# Mutating a minibinder against a STAS/SEC14 domain-containing protein

The target, from a Cytophagales STAS/SEC14 domain-containing protein: MAQLLFQAATIEIQFDPLNDWLYVNWLGNQTEESVRAGATKILEYVQQERTRKVLNDNSYVTGMWGGAAEWIGQELMPALSAAGLEYAAWVYSPDIYSRLSTDSSLQHVTGGVIVLPFDDVATAGSWLRQM

The starting minibinder, 94 residues long: MESLVLNLKGNKVFFIFNYYKIGNHIIVLIFILVKKKAFVIRAESDDPNEVIKQVSEAYDKVKKEDPDLAEILEELKKLSIEMVKERVREDEAQ

The site combines target helices, which supply Ile96, Arg99, Leu100, Asp103, Leu106, Gln107, Trp127 and Gln130, with the strand residues Ile114, Leu116, Pro117 and Phe118. Target loops add Tyr92, Asp119 and Met131. The binder faces this surface mainly with its second and third strands.

Every gain, loss or lack of change described here is a computational estimate, and the structures are likewise computed rather than measured. Each mutant is built on and compared with the baseline, the best design so far.

1. In the binder's second strand, p.Lys12Leu replaces a lysine that hydrogen-bonds to target Gln130. Once it is introduced, predicted binding is neither tighter nor weaker, and the baseline keeps Lys12. The leucine makes no lasting contact with the target, which suggests that the lost hydrogen bond contributes little.

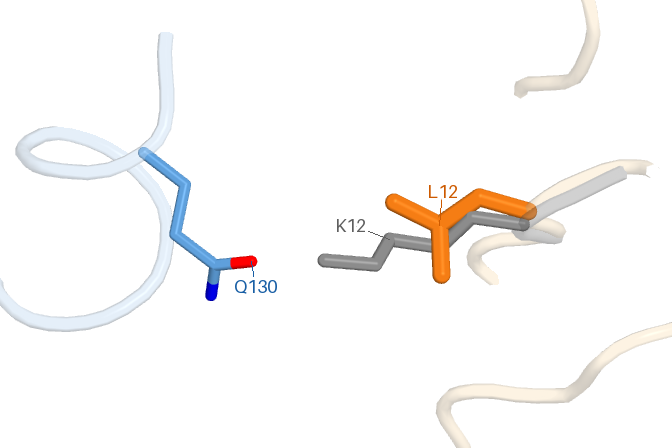
The p.Lys12Leu mutation, with the old side chain in gray, the new one in orange and target Gln130 in blue. In every panel, a dashed line is a polar contact in that particular model; a bond that most other predictions lack is treated as absent in the text.

2. On the same strand, p.Ile16Tyr changes a residue that rests against target Leu116, Pro117 and Phe118. The computed effect on binding is strongly unfavorable, so Ile16 stays. The mutant cannot be placed on the target with confidence, leaving no contacts to interpret. Possibly this nonpolar patch has no room for a long ring tipped with a hydroxyl.

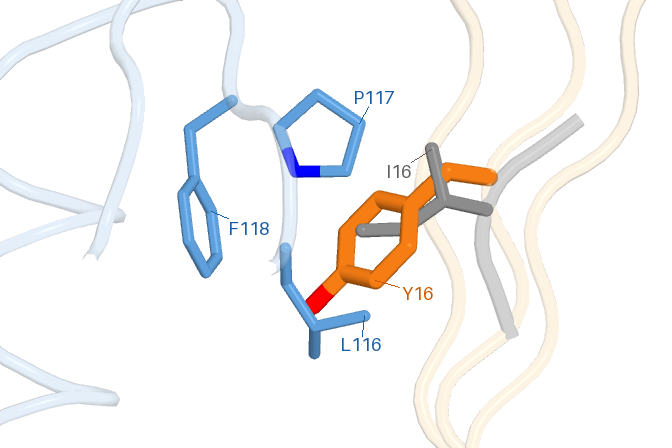
The p.Ile16Tyr mutation beside target Leu116, Pro117 and Phe118.

3. In the third strand, p.Phe31Glu exchanges a ring touching target Leu106 and Pro117 for a carboxylate. It greatly weakens predicted binding and is set aside. Again no reliable bound arrangement emerges. A likely cost is placing a charge, which prefers water, against nonpolar side chains that the ring used to cover.

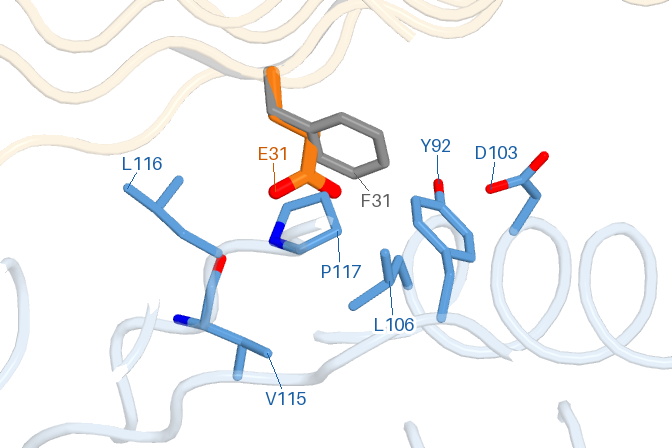
The p.Phe31Glu mutation among target residues including Asp103, Leu106 and Pro117.

4. The mutation p.Phe14Trp enlarges a second-strand ring that contacts target Leu116, Trp127, Gln130 and Met131. With it, the design becomes a tighter binder in the prediction, and this mutant is the new baseline. Trp14 retains Leu116, Trp127 and Met131 but not Gln130, while binder Ile16 loses touch with target Phe118. The contacts alone do not explain the gain, though the broader indole may cover the nonpolar surface more fully.

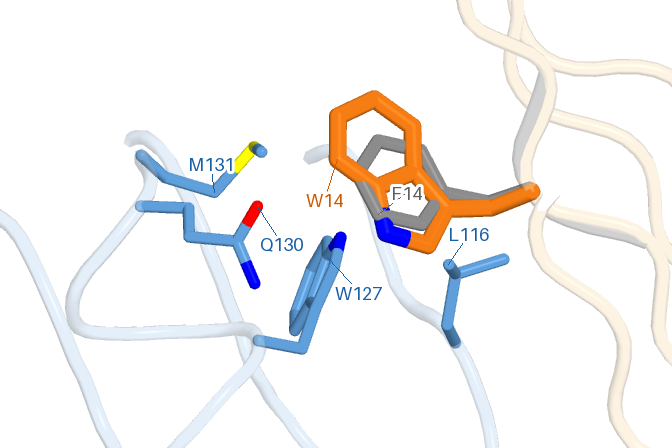
The p.Phe14Trp mutation with target Leu116, Trp127, Gln130 and Met131.

5. In the third strand, p.Leu29Val shortens a side chain lying against target Asp103 and Gln107. The predicted effect is favorable, and Val29 joins the baseline. Valine touches only Asp103, but contacts appear elsewhere: binder Ile22 meets target Ile96, binder Ile27 meets target Leu100, and binder Phe31 meets target Asp103. A smaller, beta-branched residue, well suited to a strand, may let the sheet settle closer to the target helix.

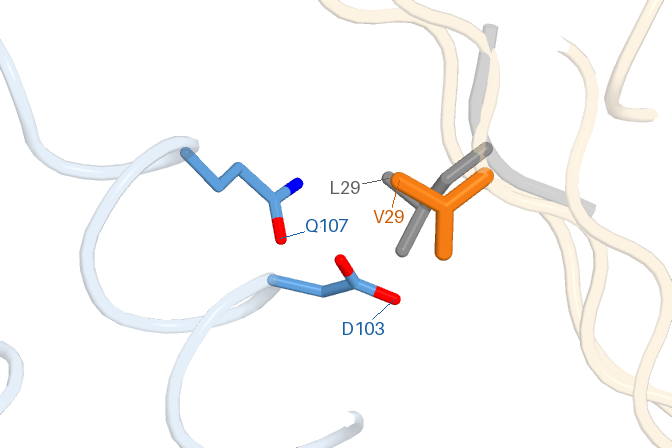
The p.Leu29Val mutation next to target Asp103 and Gln107.

6. This mutant pairs p.Leu33Trp with p.Lys36Gln. Third-strand Leu33 sits against target Ile114, Leu116 and Trp127, while Lys36, in a loop, only grazes target Tyr87 and Ile114. The pair sharply weakens modelled binding, and neither mutation is kept. Trp33 adds target Met131 and Gln36 has no stable partner. Binder Met1 and Trp14 gain target Arg99 and Phe118, respectively, but binder Lys12, Trp14 and Ile16 lose their respective contacts with target Gln130, Leu116 and Pro117. The bulky indole may displace its neighbors, although the two mutations cannot be judged separately.

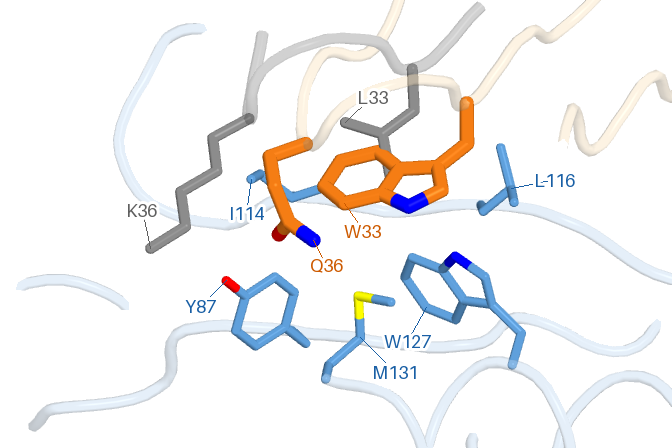
The p.Leu33Trp and p.Lys36Gln mutations with target Tyr87, Ile114, Leu116, Trp127 and Met131.

7. Here p.Ser3Leu accompanies p.Phe31Tyr. Ser3, in the first strand, has no persistent target contact, and Phe31 touches target Asp103, Leu106 and Pro117. Once both are introduced, the binder is predicted to hold more tightly, and both enter the baseline. Leu3 reaches target Phe118, while Tyr31 keeps the ring contacts with Leu106 and Pro117 and hydrogen-bonds to Asp103. The added nonpolar contact, the hydrogen bond or both could account for the gain.

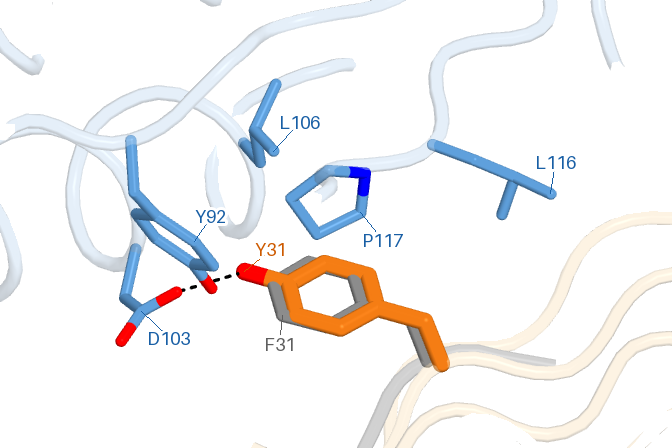
The p.Phe31Tyr mutation with target Tyr92, Asp103, Leu106, Leu116 and Pro117.

8. In the binder's second helix, p.Ala70Lys adds a charge at a position that does not engage the target. The computed call is neutral, and Ala70 remains. Lysine finds no target partner either, as expected for a residue outside the interface.

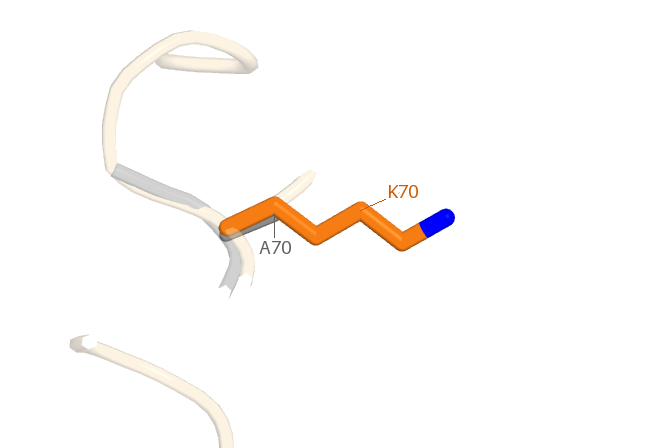
The p.Ala70Lys mutation, with no target residue near enough to draw.

9. The mutations p.Asn18Met and p.Tyr31Phe come together. Second-strand Asn18 touches target Tyr92 and hydrogen-bonds to it and to Arg99, while binder Tyr31 bonds to target Asp103. The combination weakens predicted binding, leaving the baseline unchanged. Met18 still touches Tyr92, and Phe31 still covers target Leu106 and Pro117, but the hydrogen bonds at both positions vanish. Their loss probably matters, though the share of each position is unresolved.

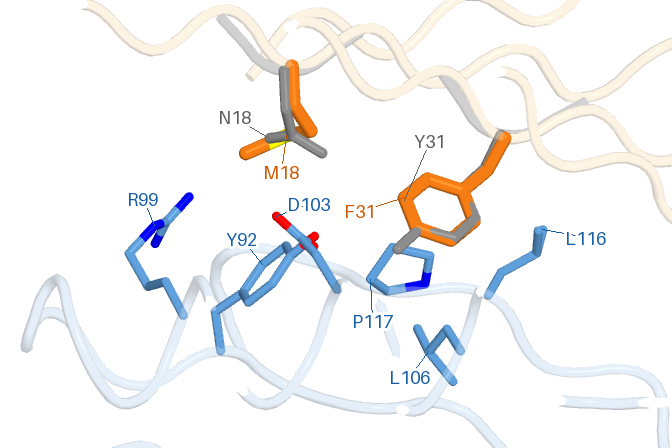
The p.Asn18Met and p.Tyr31Phe mutations with target residues including Tyr92, Arg99 and Asp103.

10. In the fourth strand, p.Arg42Lys alters a residue that, in this baseline, only brushes target Asp103 and Gln107. With lysine in place, the modelled binder is neither tighter nor weaker, so Arg42 stays. Lys42 leans on Gln107 and preserves the positive charge, apparently an even exchange at the edge of the site.

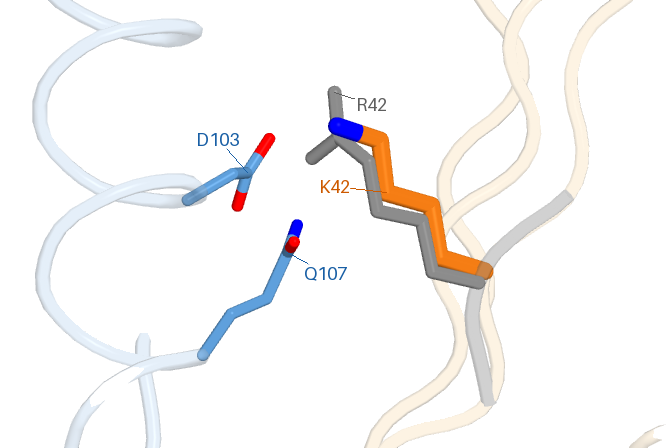
The p.Arg42Lys mutation near target Asp103 and Gln107.

11. In the first helix, p.Val55Ile enlarges a binder residue with no regular target contact. Evaluated for its effect on predicted binding, it is neutral and is not carried forward. Ile55 also stays clear of the target, so its extra carbon presumably offers the interface nothing.

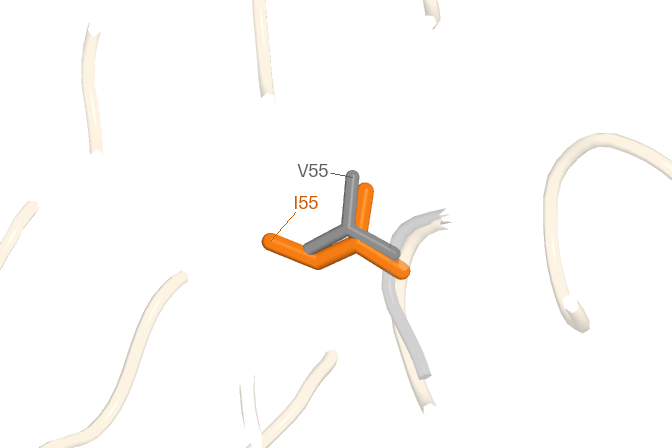
The p.Val55Ile mutation, with no target residue within drawing distance.

12. The mutation p.Tyr20Phe removes the hydroxyl from a second-strand residue that lies across target Ile96, Arg99, Leu100 and Asp103 and hydrogen-bonds to the last of these. It weakens computed binding, and Tyr20 is retained. Phe20 keeps the other contacts but loses Asp103 entirely. Because only the hydroxyl differs, its bond to the carboxylate is the likely source of tyrosine's advantage.

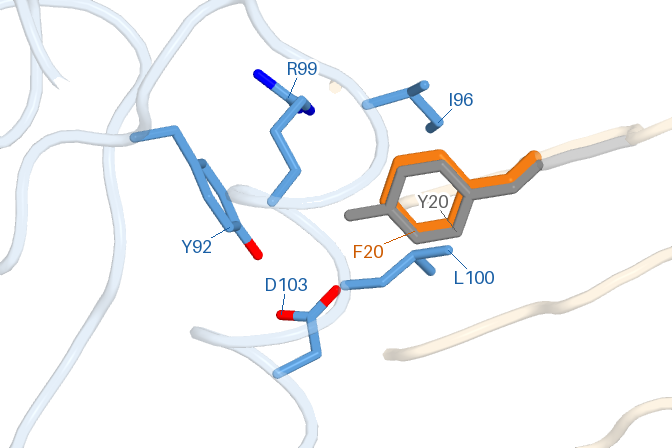
The p.Tyr20Phe mutation with target Tyr92, Ile96, Arg99, Leu100 and Asp103.

13. With p.Leu33Thr, a small polar residue replaces the leucine touching target Ile114, Leu116 and Trp127. The design becomes a weaker binder in the model, so Leu33 stays. Thr33 keeps Leu116 and hydrogen-bonds to Trp127 but no longer reaches Ile114, and binder Trp14 trades target Met131 for Phe118. The new bond seems a poor substitute for leucine's nonpolar coverage.

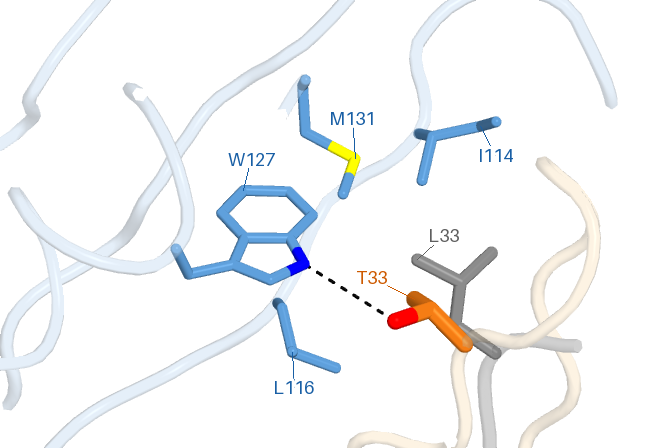
The p.Leu33Thr mutation beside target Ile114, Leu116, Trp127 and Met131.

14. This mutant combines p.Trp14Lys and p.Asn18Gln. Trp14 covers target Leu116, Trp127 and Met131, and Asn18 bonds to target Tyr92 and Arg99. The predicted effect is strongly unfavorable, and both mutations are dropped. Lys14 touches Leu116 and Trp127 but misses Met131, Gln18 holds Tyr92 but not Arg99, and binder Lys12 loses its bond to target Gln130. A thin, charged chain probably replaces the indole poorly, and the longer amide may fit less well, but neither effect is isolated.

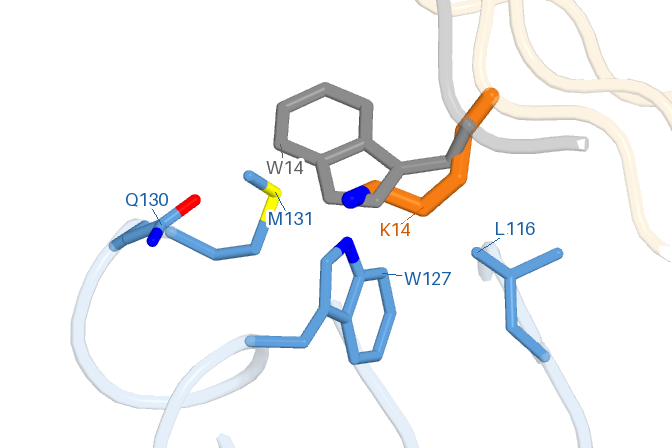
The p.Trp14Lys mutation with target Leu116, Trp127, Gln130 and Met131.

15. Next, p.Met1Lys is paired with p.Tyr20Asn. The binder's N-terminal Met1 contacts target Tyr92, Phe118 and Asp119, while Tyr20 spans the target helix from Ile96 to Asp103. Together they greatly weaken predicted binding, and the baseline stands. Lys1 retains only Asp119, Asn20 retains only Ile96, and binder Asn18 loses its bond to target Arg99. Reduced coverage at either position or both plausibly explains the drop.

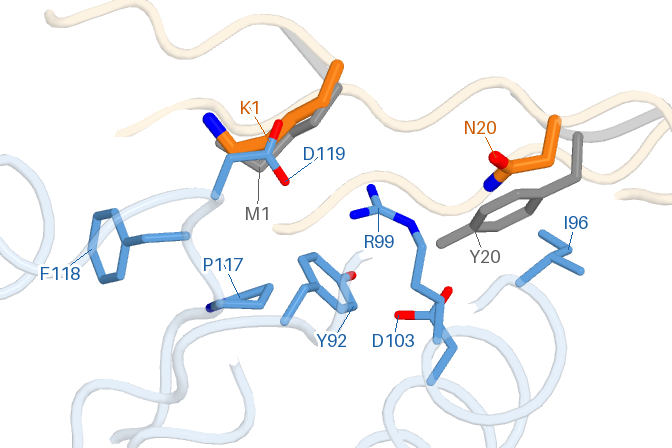
The p.Met1Lys and p.Tyr20Asn mutations with target residues including Tyr92, Ile96, Asp103, Phe118 and Asp119.

16. The mutation p.Tyr20Arg puts a positive charge in place of the ring that contacts target Ile96, Arg99 and Leu100 and bonds to Asp103. Once it is introduced, the binder is expected to bind more weakly, so tyrosine stays. Arg20 forms a salt bridge with Asp103 but sits near the similarly charged Arg99, which loses its bond to binder Asn18. Repulsion and the missing ring contacts probably outweigh the salt bridge.

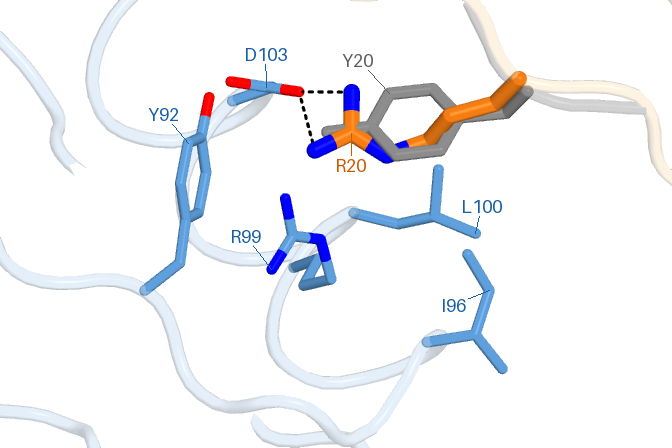
The p.Tyr20Arg mutation with target Tyr92, Ile96, Arg99, Leu100 and Asp103.

17. This mutant carries p.Met1Leu and p.Arg42Ser. Met1 lies against target Tyr92, Phe118 and Asp119, and Arg42 has only glancing contact with target Asp103 and Gln107. The computed call is neutral, and neither mutation is adopted. Leu1 keeps methionine's partners, and Ser42 hydrogen-bonds to Gln107. Both replacements appear tolerated, although opposing effects could be cancelling.

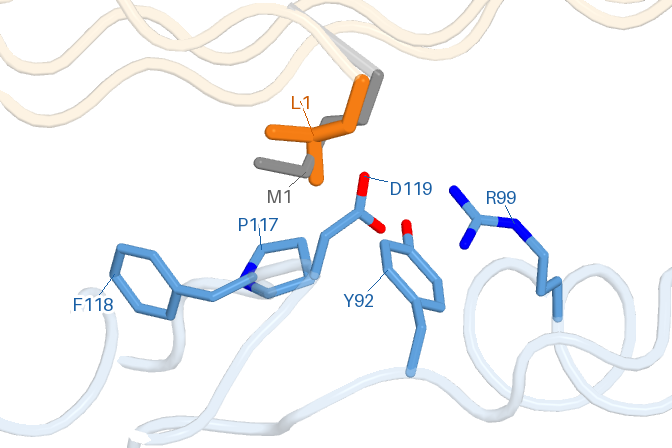
The p.Met1Leu mutation among target residues including Tyr92, Phe118 and Asp119.

18. The mutation p.Leu33Phe places a ring where leucine meets target Ile114, Leu116 and Trp127. It has no appreciable effect on predicted binding, and Leu33 remains. Phe33 keeps those partners and adds target Met131, while binder Trp14 gives up Met131 for target Phe118. Contact seems to be redistributed between neighbors with little net benefit.

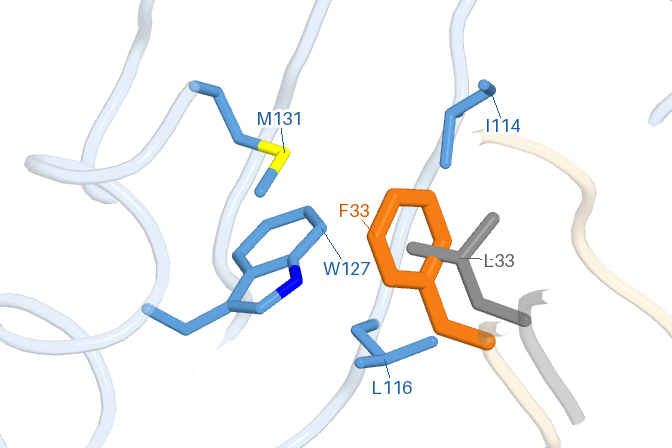
The p.Leu33Phe mutation beside target Ile114, Leu116, Trp127 and Met131.

The best design overall carries p.Ser3Leu, p.Phe14Trp, p.Leu29Val and p.Phe31Tyr. It is predicted to bind far better than the starting design, and its interface is modelled with confidence.

Its sequence is: MELLVLNLKGNKVWFIFNYYKIGNHIIVVIYILVKKKAFVIRAESDDPNEVIKQVSEAYDKVKKEDPDLAEILEELKKLSIEMVKERVREDEAQ

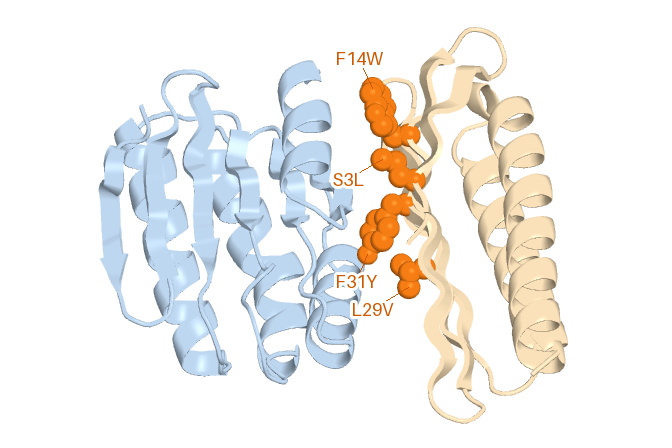
The whole final complex, with the target in pale blue, the binder in pale orange and the side chains that differ from the start as orange spheres.

Against this target, the predictions favor a sheet that covers the target's strand and nearby Trp127 and Met131 with well-fitted nonpolar side chains. On the binder, that means tryptophan at 14, isoleucine at 16, and leucine or phenylalanine at 33. Methionine or leucine at 1 and leucine at 3 cover target Phe118, although the evidence for these comes only from paired mutations.

Along the target helix, the predictions favor a compact valine at binder position 29 and tyrosines at 20 and 31, whose rings cover nonpolar surface while their hydroxyls bond to target Asp103. The case for the hydroxyl is clearest at 20. Binder Asn18 links target Tyr92 and Arg99, and both double mutants that replace it fare worse. Binder positions 12, 42, 55 and 70 appear indifferent to the replacements tried.

The predictions argue against glutamate at binder position 31, tyrosine at 16, threonine at 33 and arginine at 20, close to target Arg99. Paired mutations also cast doubt on tryptophan at 33, lysine at 1 or 14, and asparagine at 20. A polar bond appears most useful here when it comes with the surrounding nonpolar contacts intact.